# Nanobody variants against ribosome-binding factor A

Target, ribosome-binding factor A from unclassified Candidatus Omnitrophota: MQGKRIERVATLVKHELGEALTKRLRDPRIGFVTVTEVKLSDDLKYAQVFYSVLGTDEEKQNTAKGLKKARGFLQHELAIALKLRLTPHLTFVLDSSLDQGMKIDRILKSIHEENTVEKQCLIP

Starting nanobody, numbered sequentially along the chain: QVQLQESGGGLVQAGGSLRLSCTASGRTSDIFDQGWFRQAPGKDREFVAAIIVRGGITDNAGSVKGRFTISRDNAKNTVYLQMNSLKPEDTAVYYCAADESLDSGYREDYGYWGQGTQVTVSS

Predicted structure:
């Protein structure tokens, strides 16, 4: 029960940040950004915000700069949404795991198919 | 401070449907989220579904996903659990819960609970 409730709160944070980034911020440095995951501490004092950027390395760097400048605004928006007196501290982390995971998976499948493929999915 | 009243339980045949209601009274403006839990005889209480009032974000336990739907009527301070395609294993006492998620009080059990309503699904 405990972990499920924190996950629903993390989903709310993800949605509120996505709304703020697309609808309320007008910073030209922020490109096509998507919030992909939010990890909250159990006491709601810290949030890791994973995001992806569609574009070049320059656009990713500019987006990172824009997010740093917008941190205070985004933290304020979250405090309102969560009805918290103390604002969670946000850390922004560029999420490239989807691209890297797909590349690694293709390489592993290619190697394994040549040498008799072991088909096993890890189930959490 | 907050009182919860469930209704809508009863006896139903497998494959049937039932809608549970939970009406909140008292200081309802402070409610952050609400949920449904159930407890079968001899088992631990288990999560069924929940809703965060702001934004209407919902979640269901895997065992009821696709069959049960939680919703809320904000004007009536009432949360519903629509239960479809009922199975005998859904037989339990269903509890409504609510909490205020302010500051460090967030951690675990919901702070307010209803008395429960019996749902019995016959095969």
């Amino acid at each position: 029960m405990q972990g499920k409730r924190i996950e629903r709160v993390a989903t709310l944070v993800k949605h509120e940040l996505g709304e703020a980034l697309t609808k309320r911020l007008r910073d030209p440095r922020i490109g096509f950004v998507t919030v992909t995951e939010v990890k909250l501490s159990d006491d709601l004092k810290y949030a890791q915000v994973f995001y992806s950027v569609l574009g070049t390395d320059e656009e990713k760097q500019n987006t990172a700069k824009g997010l740093k400048k917008a941190r205070g605004f985004l933290q304020h928006e979250l405090a309102i949404a969560l009805k918290l007196r103390l604002t969670p501290h946000l850390t922004f982390v560029l999420d490239s795991s989807l691209d890297q995971g797909m590349k690694i998976d293709r390489i592993l499948k290619s190697i394994h198919e040549e040498n008799t493929v072991e088909k096993q999915c890890l189930i959490p | 401070q907050v009182q919860l009243q469930e209704s809508g339980g009863g006896l139903v045949q497998a494959g049937g449907s039932l809608r549970l209601s939970c009406t909140a009274s008292g200081r309802t403006s402070d409610i952050f989220d609400q949920g449904w839990f159930r407890q079968a005889p001899g088992k631990d209480r288990e999560f069924v579904a929940a809703i965060i009032v702001r934004g209407g974000i919902t979640d269901n336990a895997g065992s009821v996903k696709g069959r049960f739907t939680i919703s809320r009527d904000n004007a009536k301070n009432t949360v519903y659990l629509q239960m479809n395609s009922l199975k005998p294993e859904d037989t339990a006492v269903y509890y409504c819960a609510a909490d205020e998620s302010l500051d460090s009080g967030y951690r675990e059990d919901y702070g307010y609970w209803g008395q429960g309503t019996q749902v019995t699904v016959s095969s």

All structures and binding effects here are model predictions, and experiments might show otherwise.

## F32L and D109L

The binder's F32, in CDR1, packed against target V9, L12 and L82, while D109 in CDR3 only grazed target R5. The variant came out behind the starting design in the prediction.

Of the target's residues, L32 packed only on K83, and L109 stayed marginal. Leucine may have been too small to span the hydrophobic patch that the ring had covered. The start remained the working design.

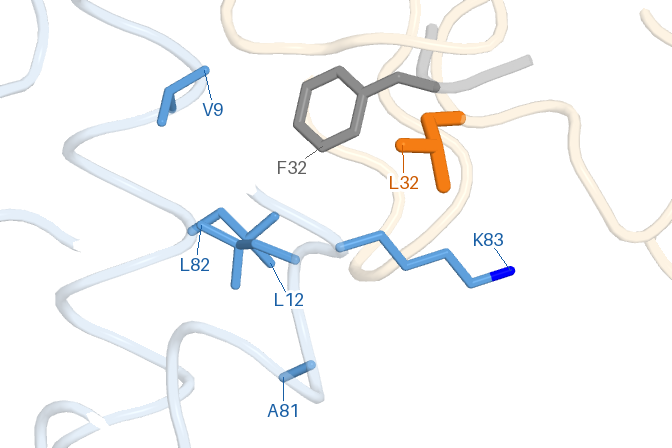
F32L near target V9, L12, L82 and K83, with the old side chain gray, the new one orange and target residues blue. Only one of the repeated predictions is pictured each time, with dashes for its possible hydrogen bonds; the text goes by what most predictions agree on, which may be fewer bonds.

## A50W and Y106D

A50 in the binder's CDR2 lay against target R8. Y106 in CDR3 packed on target R5, I6 and L44 and hydrogen-bonded to the I6 backbone. The prediction put this pair far behind, with no reliable complex. Tryptophan may not have fitted in alanine's space, though the two edits could not be separated.

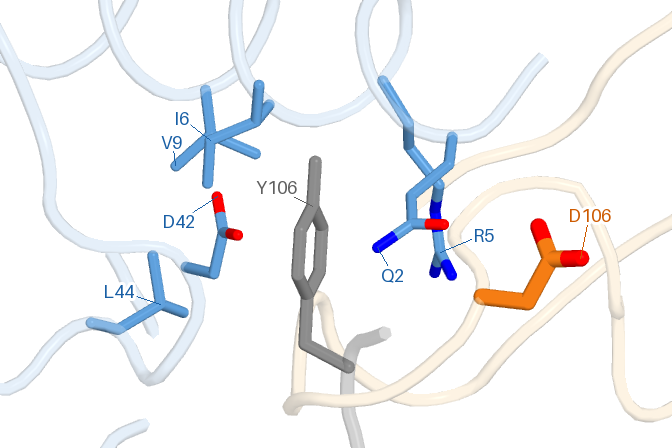
Y106D overlaid near target R5, I6 and L44.

## I31D and R54M

The binder's I31 in CDR1 brushed target K83, and R54 in CDR2 packed on target E16 and A81, forming a salt bridge with E16. This variant came out far behind, and its placement was uncertain. Methionine cannot form that salt bridge, which may have contributed.

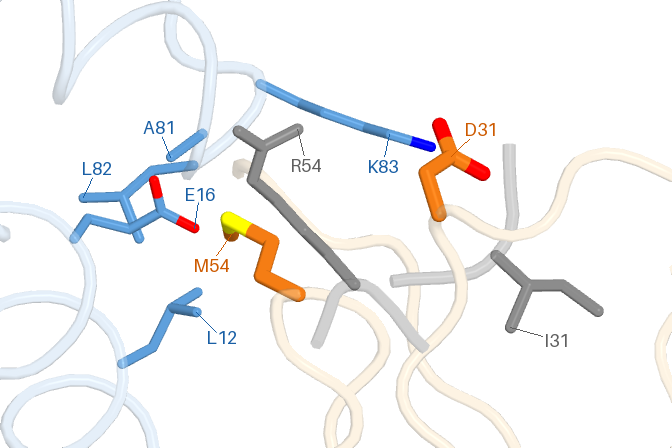
R54M and I31D overlaid near target E16, A81 and K83.

## I57V and D109Y

I57 in the binder's CDR2 rested on target T11 and L12, and D109 had little contact with target R5. In the prediction, the variant fell behind the working design.

V57 kept both partners and Y109 remained peripheral, but binder R54 lost its salt bridge to target E16. That indirect loss may explain the setback.

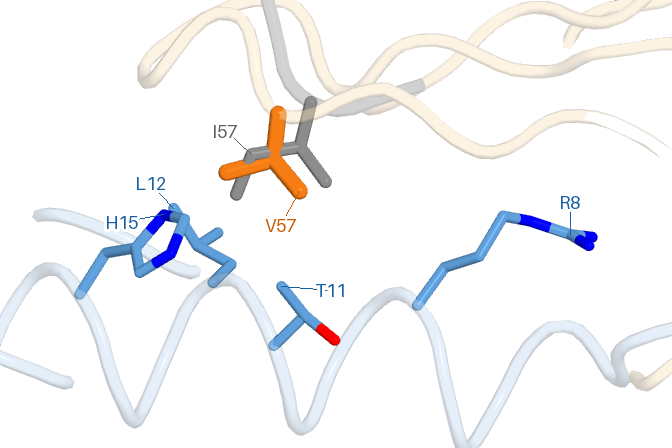
I57V near target R8, T11, L12 and H15.

## A50I and Y106T

These edits replaced the binder's A50, beside target R8, and Y106, which reached target R5, I6 and L44. The result was far behind, without a dependable pose. Both larger residues tried at 50 had now fared badly, suggesting limited room, but each had come with the loss of Y106.

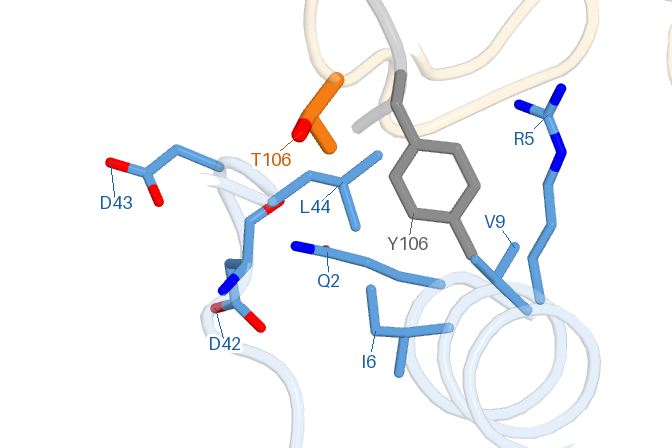
Y106T overlaid near target R5, I6 and L44.

## L102A and D103R

In the binder's CDR3, L102 barely reached target L82 and L84, and D103 hydrogen-bonded to the backbone of target R85. The pair came out ahead in the prediction and became the working design.

A102 packed on target V9 and L82 and made a backbone-to-backbone hydrogen bond with L82. The backbones of binder S101 and R103 bonded to target R5, while binder Y106 gave up its earlier contacts with R5, I6 and L44. The smaller residue at 102 probably let the loop settle closer, although neither edit was tested alone.

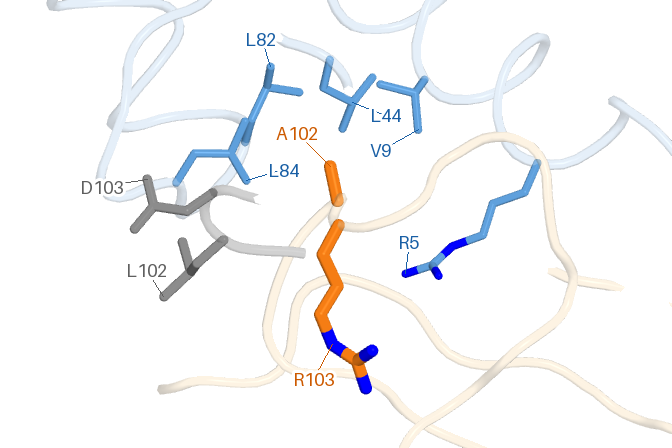
L102A and D103R near target R5, V9, L82 and L84, with the old binder overlaid.

## I31M and D99P

The binder's I31 sat at the fringe near target K83, and D99 in CDR3 formed a salt bridge with target R5. The variant landed far behind the working design, with no trustworthy pose. Proline removes a charge and constrains the backbone, so it may have distorted CDR3.

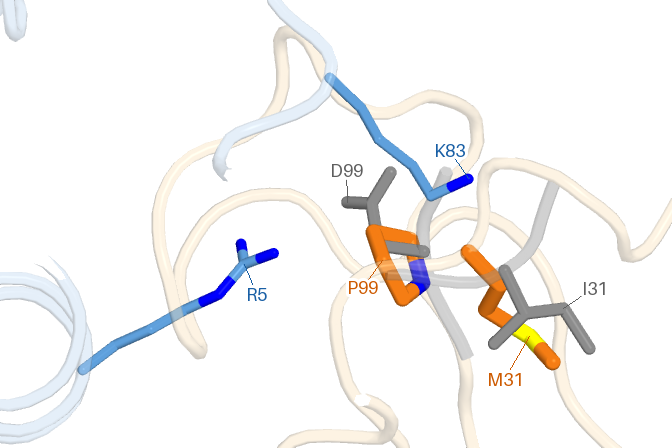
D99P and I31M overlaid near target R5 and K83.

## S101Y and R103Y

Binder S101 and R103 both bonded to target R5 through their backbones, and S101 also packed on target K83. With two tyrosines, the design came out far behind and could not be docked with confidence. The rings may have crowded a loop lying close to the target.

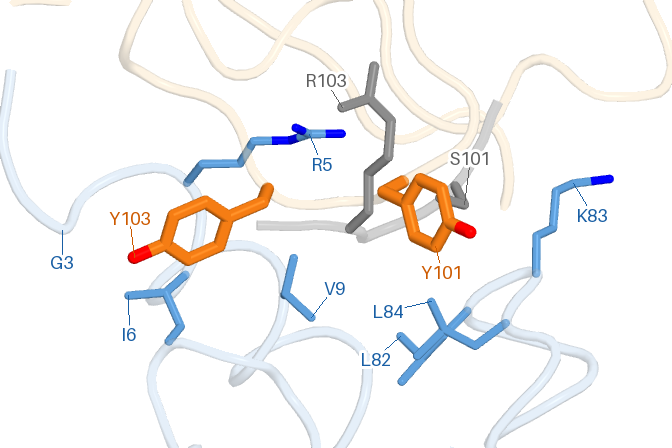
R103Y and S101Y overlaid near target R5, K83 and L84.

## A102I

The binder's A102 packed on target V9 and L82 and shared a backbone hydrogen bond with L82. This single edit left the variant far behind in the prediction.

I102 packed on target R5, V9 and L44 but lost both interactions with L82. Binder F32, F47 and R54 also lost some packing. Together with the weak contact of the original leucine, this suggested that a small side chain lets the backbone approach target L82.

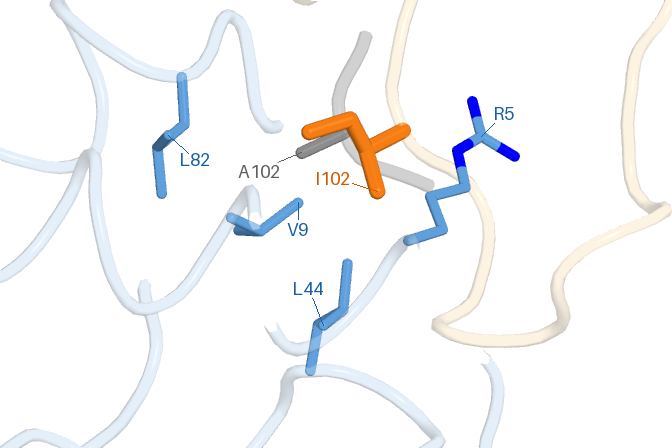
A102I near target R5, V9, L44 and L82.

## F32E and E100Y

Binder F32 covered target V9, L12, L82 and K83, while E100 in CDR3 only skimmed K83. The prediction placed the variant far behind and gave no credible complex. A carboxylate on that largely hydrophobic patch was a plausible cause.

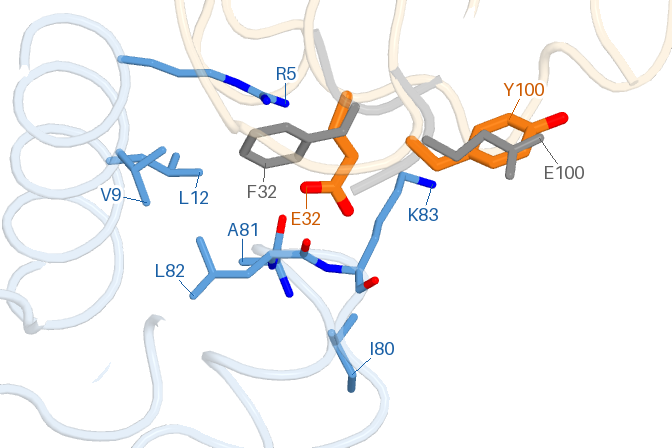
F32E and E100Y overlaid near target V9, L12, L82 and K83.

## S29V and E108D

The backbone of binder S29, in CDR1, hydrogen-bonded to target K83, and E108 in CDR3 formed a salt bridge with target R8. This pair came out far behind, its pose unresolved. The shorter aspartate might have fallen short of R8, or valine might have reshaped CDR1.

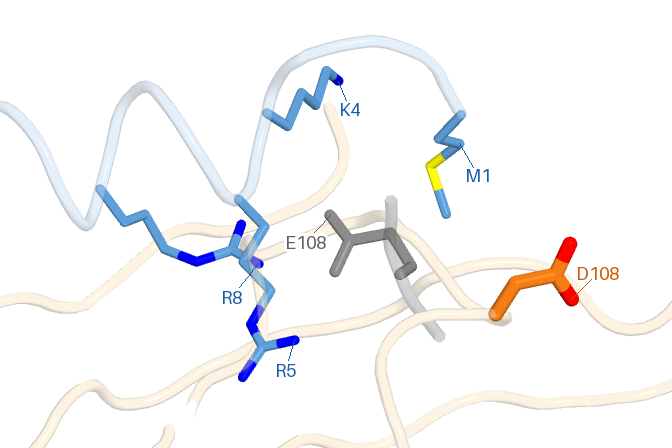
E108D overlaid near target K4, R5 and R8.

## D33L and S101D

D33 in the binder's CDR1 formed a salt bridge with target R5, and S101 contacted target R5 and K83. The variant finished far behind, with no convincing placement. Leucine removed an acid facing the target's arginines, a likely cost that could not be separated from the new charge at 101.

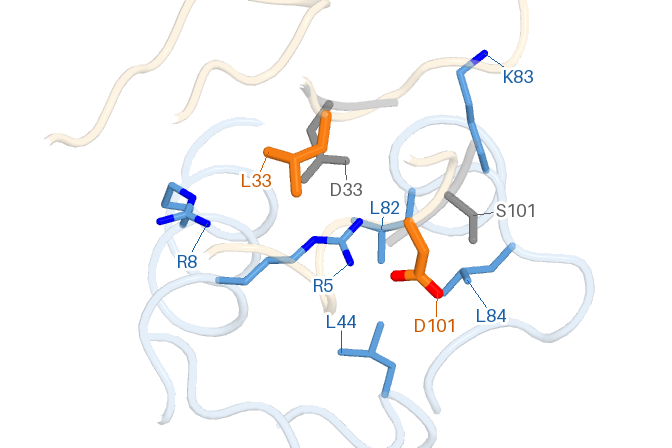
S101D and D33L overlaid near target R5, R8 and K83.

## I31E and F32Y

Binder I31 lightly touched target K83, and its neighbor F32 lay on target V9, L12, L82 and K83. In the prediction this variant came out far behind and lacked a reliable pose. Tyrosine's hydroxyl may have suited the hydrophobic patch poorly, though every variant altering I31 had also fared badly.

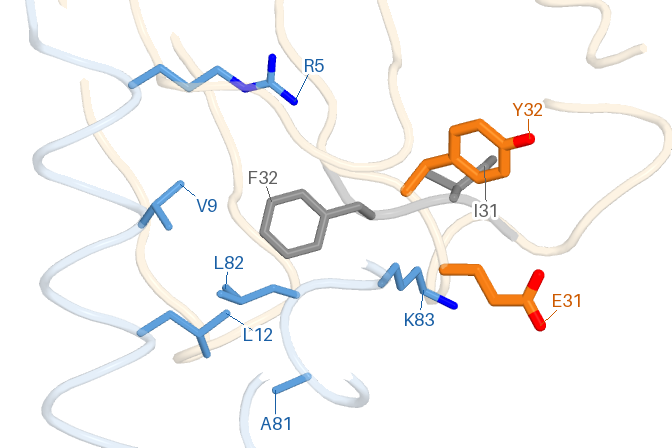
F32Y and I31E overlaid near target V9, L12, L82 and K83.

## D33E and Y106E

Binder D33 was paired with target R5, and Y106 by now packed on target D42. The prediction put the variant ahead, and both edits were carried forward.

E33 packed on target R5 and formed salt bridges with both R5 and R8. E106 sat close to the like-charged target D42, and binder G105 lost a backbone bond to target I6. The longer reach of E33 was therefore the likelier source of the gain, though this was not isolated.

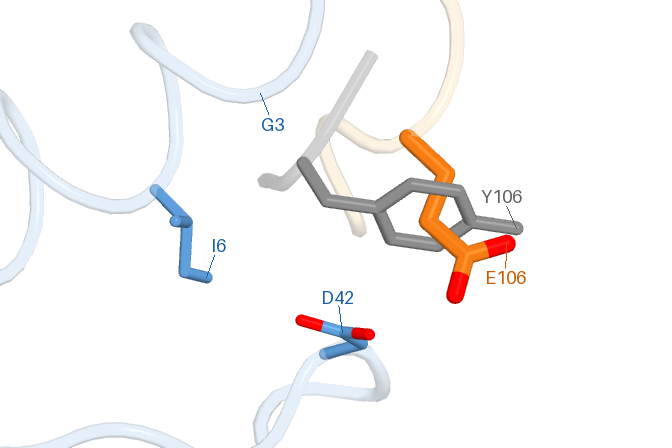
Y106E near target G3, I6 and D42.

## D99E and S101N

Binder D99 packed on target R5 and formed a salt bridge with it, while S101 bonded to R5 and packed on target K83. The variant came out about level in the prediction, so the working design stayed.

E99 hardly touched target R5, N101 packed on target K83 and L84, and the backbone of binder D109 gained a bond to R5. Losses and gains may have cancelled.

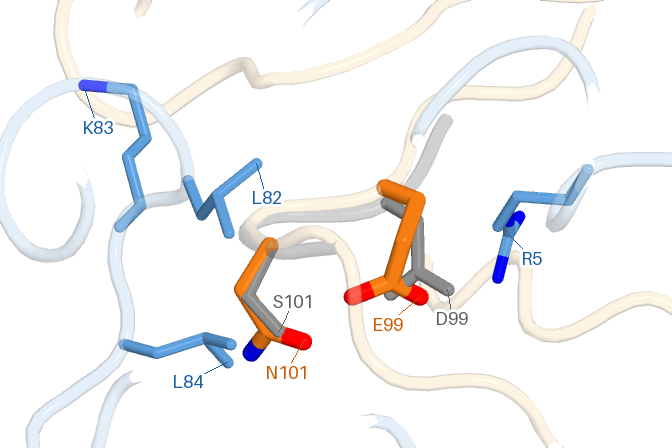
S101N and D99E near target R5, K83 and L84.

## Y110D

Y110 in the binder's CDR3 now made only slight contact with target R8. The edit came out ahead in the prediction and was kept.

D110 had no stable contact with the target. However, binder E33, A97 and framework F37 gained packing on target M1. E33 lost its salt bridge to target R5, and binder F32 and D99 lost packing on target V9 and R5, respectively. Removing the ring may have made room for the target's N-terminus, but the contacts gave no direct explanation.

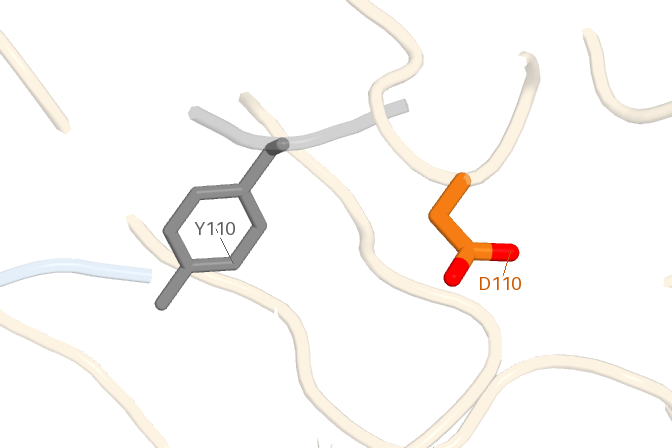
Y110D with the old binder overlaid and no target residue close enough to draw.

## What the target wants from a binder

The best design carried D33E, L102A, D103R, Y106E and Y110D. It came out far ahead of the start in the prediction, with a confidently modelled interface.

Final sequence: QVQLQESGGGLVQAGGSLRLSCTASGRTSDIFEQGWFRQAPGKDREFVAAIIVRGGITDNAGSVKGRFTISRDNAKNTVYLQMNSLKPEDTAVYYCAADESARSGEREDDGYWGQGTQVTVSS

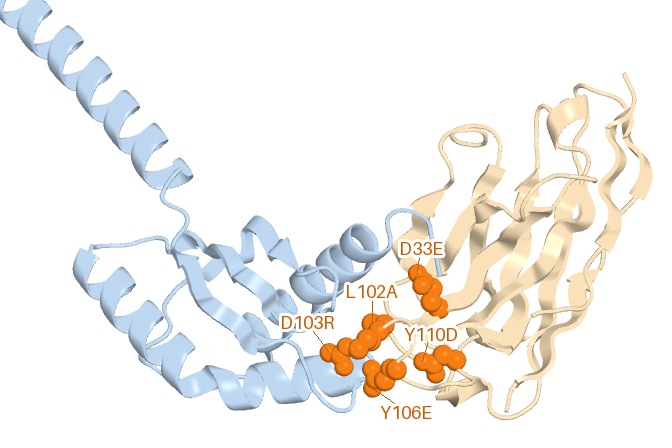
The final complex, with the target pale blue, the binder pale orange and the changed side chains as orange spheres.

The predictions favored hydrophobic cover for target L12 and L82, supplied by binder F32, with I52 and I57 also on L12. They favored complementary charges around it: binder E33 at target R8, D59 at target K4 and R8, and R54 at target E16.

In CDR3, they favored alanine at 102, packed on target V9, L82 and L84 and backbone-bonded to L82. Beside it, binder R103 hydrogen-bonded to the backbones of target D43, L44 and L86. Aspartate was preferred to tyrosine at 110, and the target's first residues lay against binder F37, F47 and A97.

The clearest thing to avoid was bulk at binder position 102. Replacing F32, enlarging A50, removing the charge at 33 or 54, and putting proline at 99 were also disfavored, but only in paired edits, so those warnings are less certain.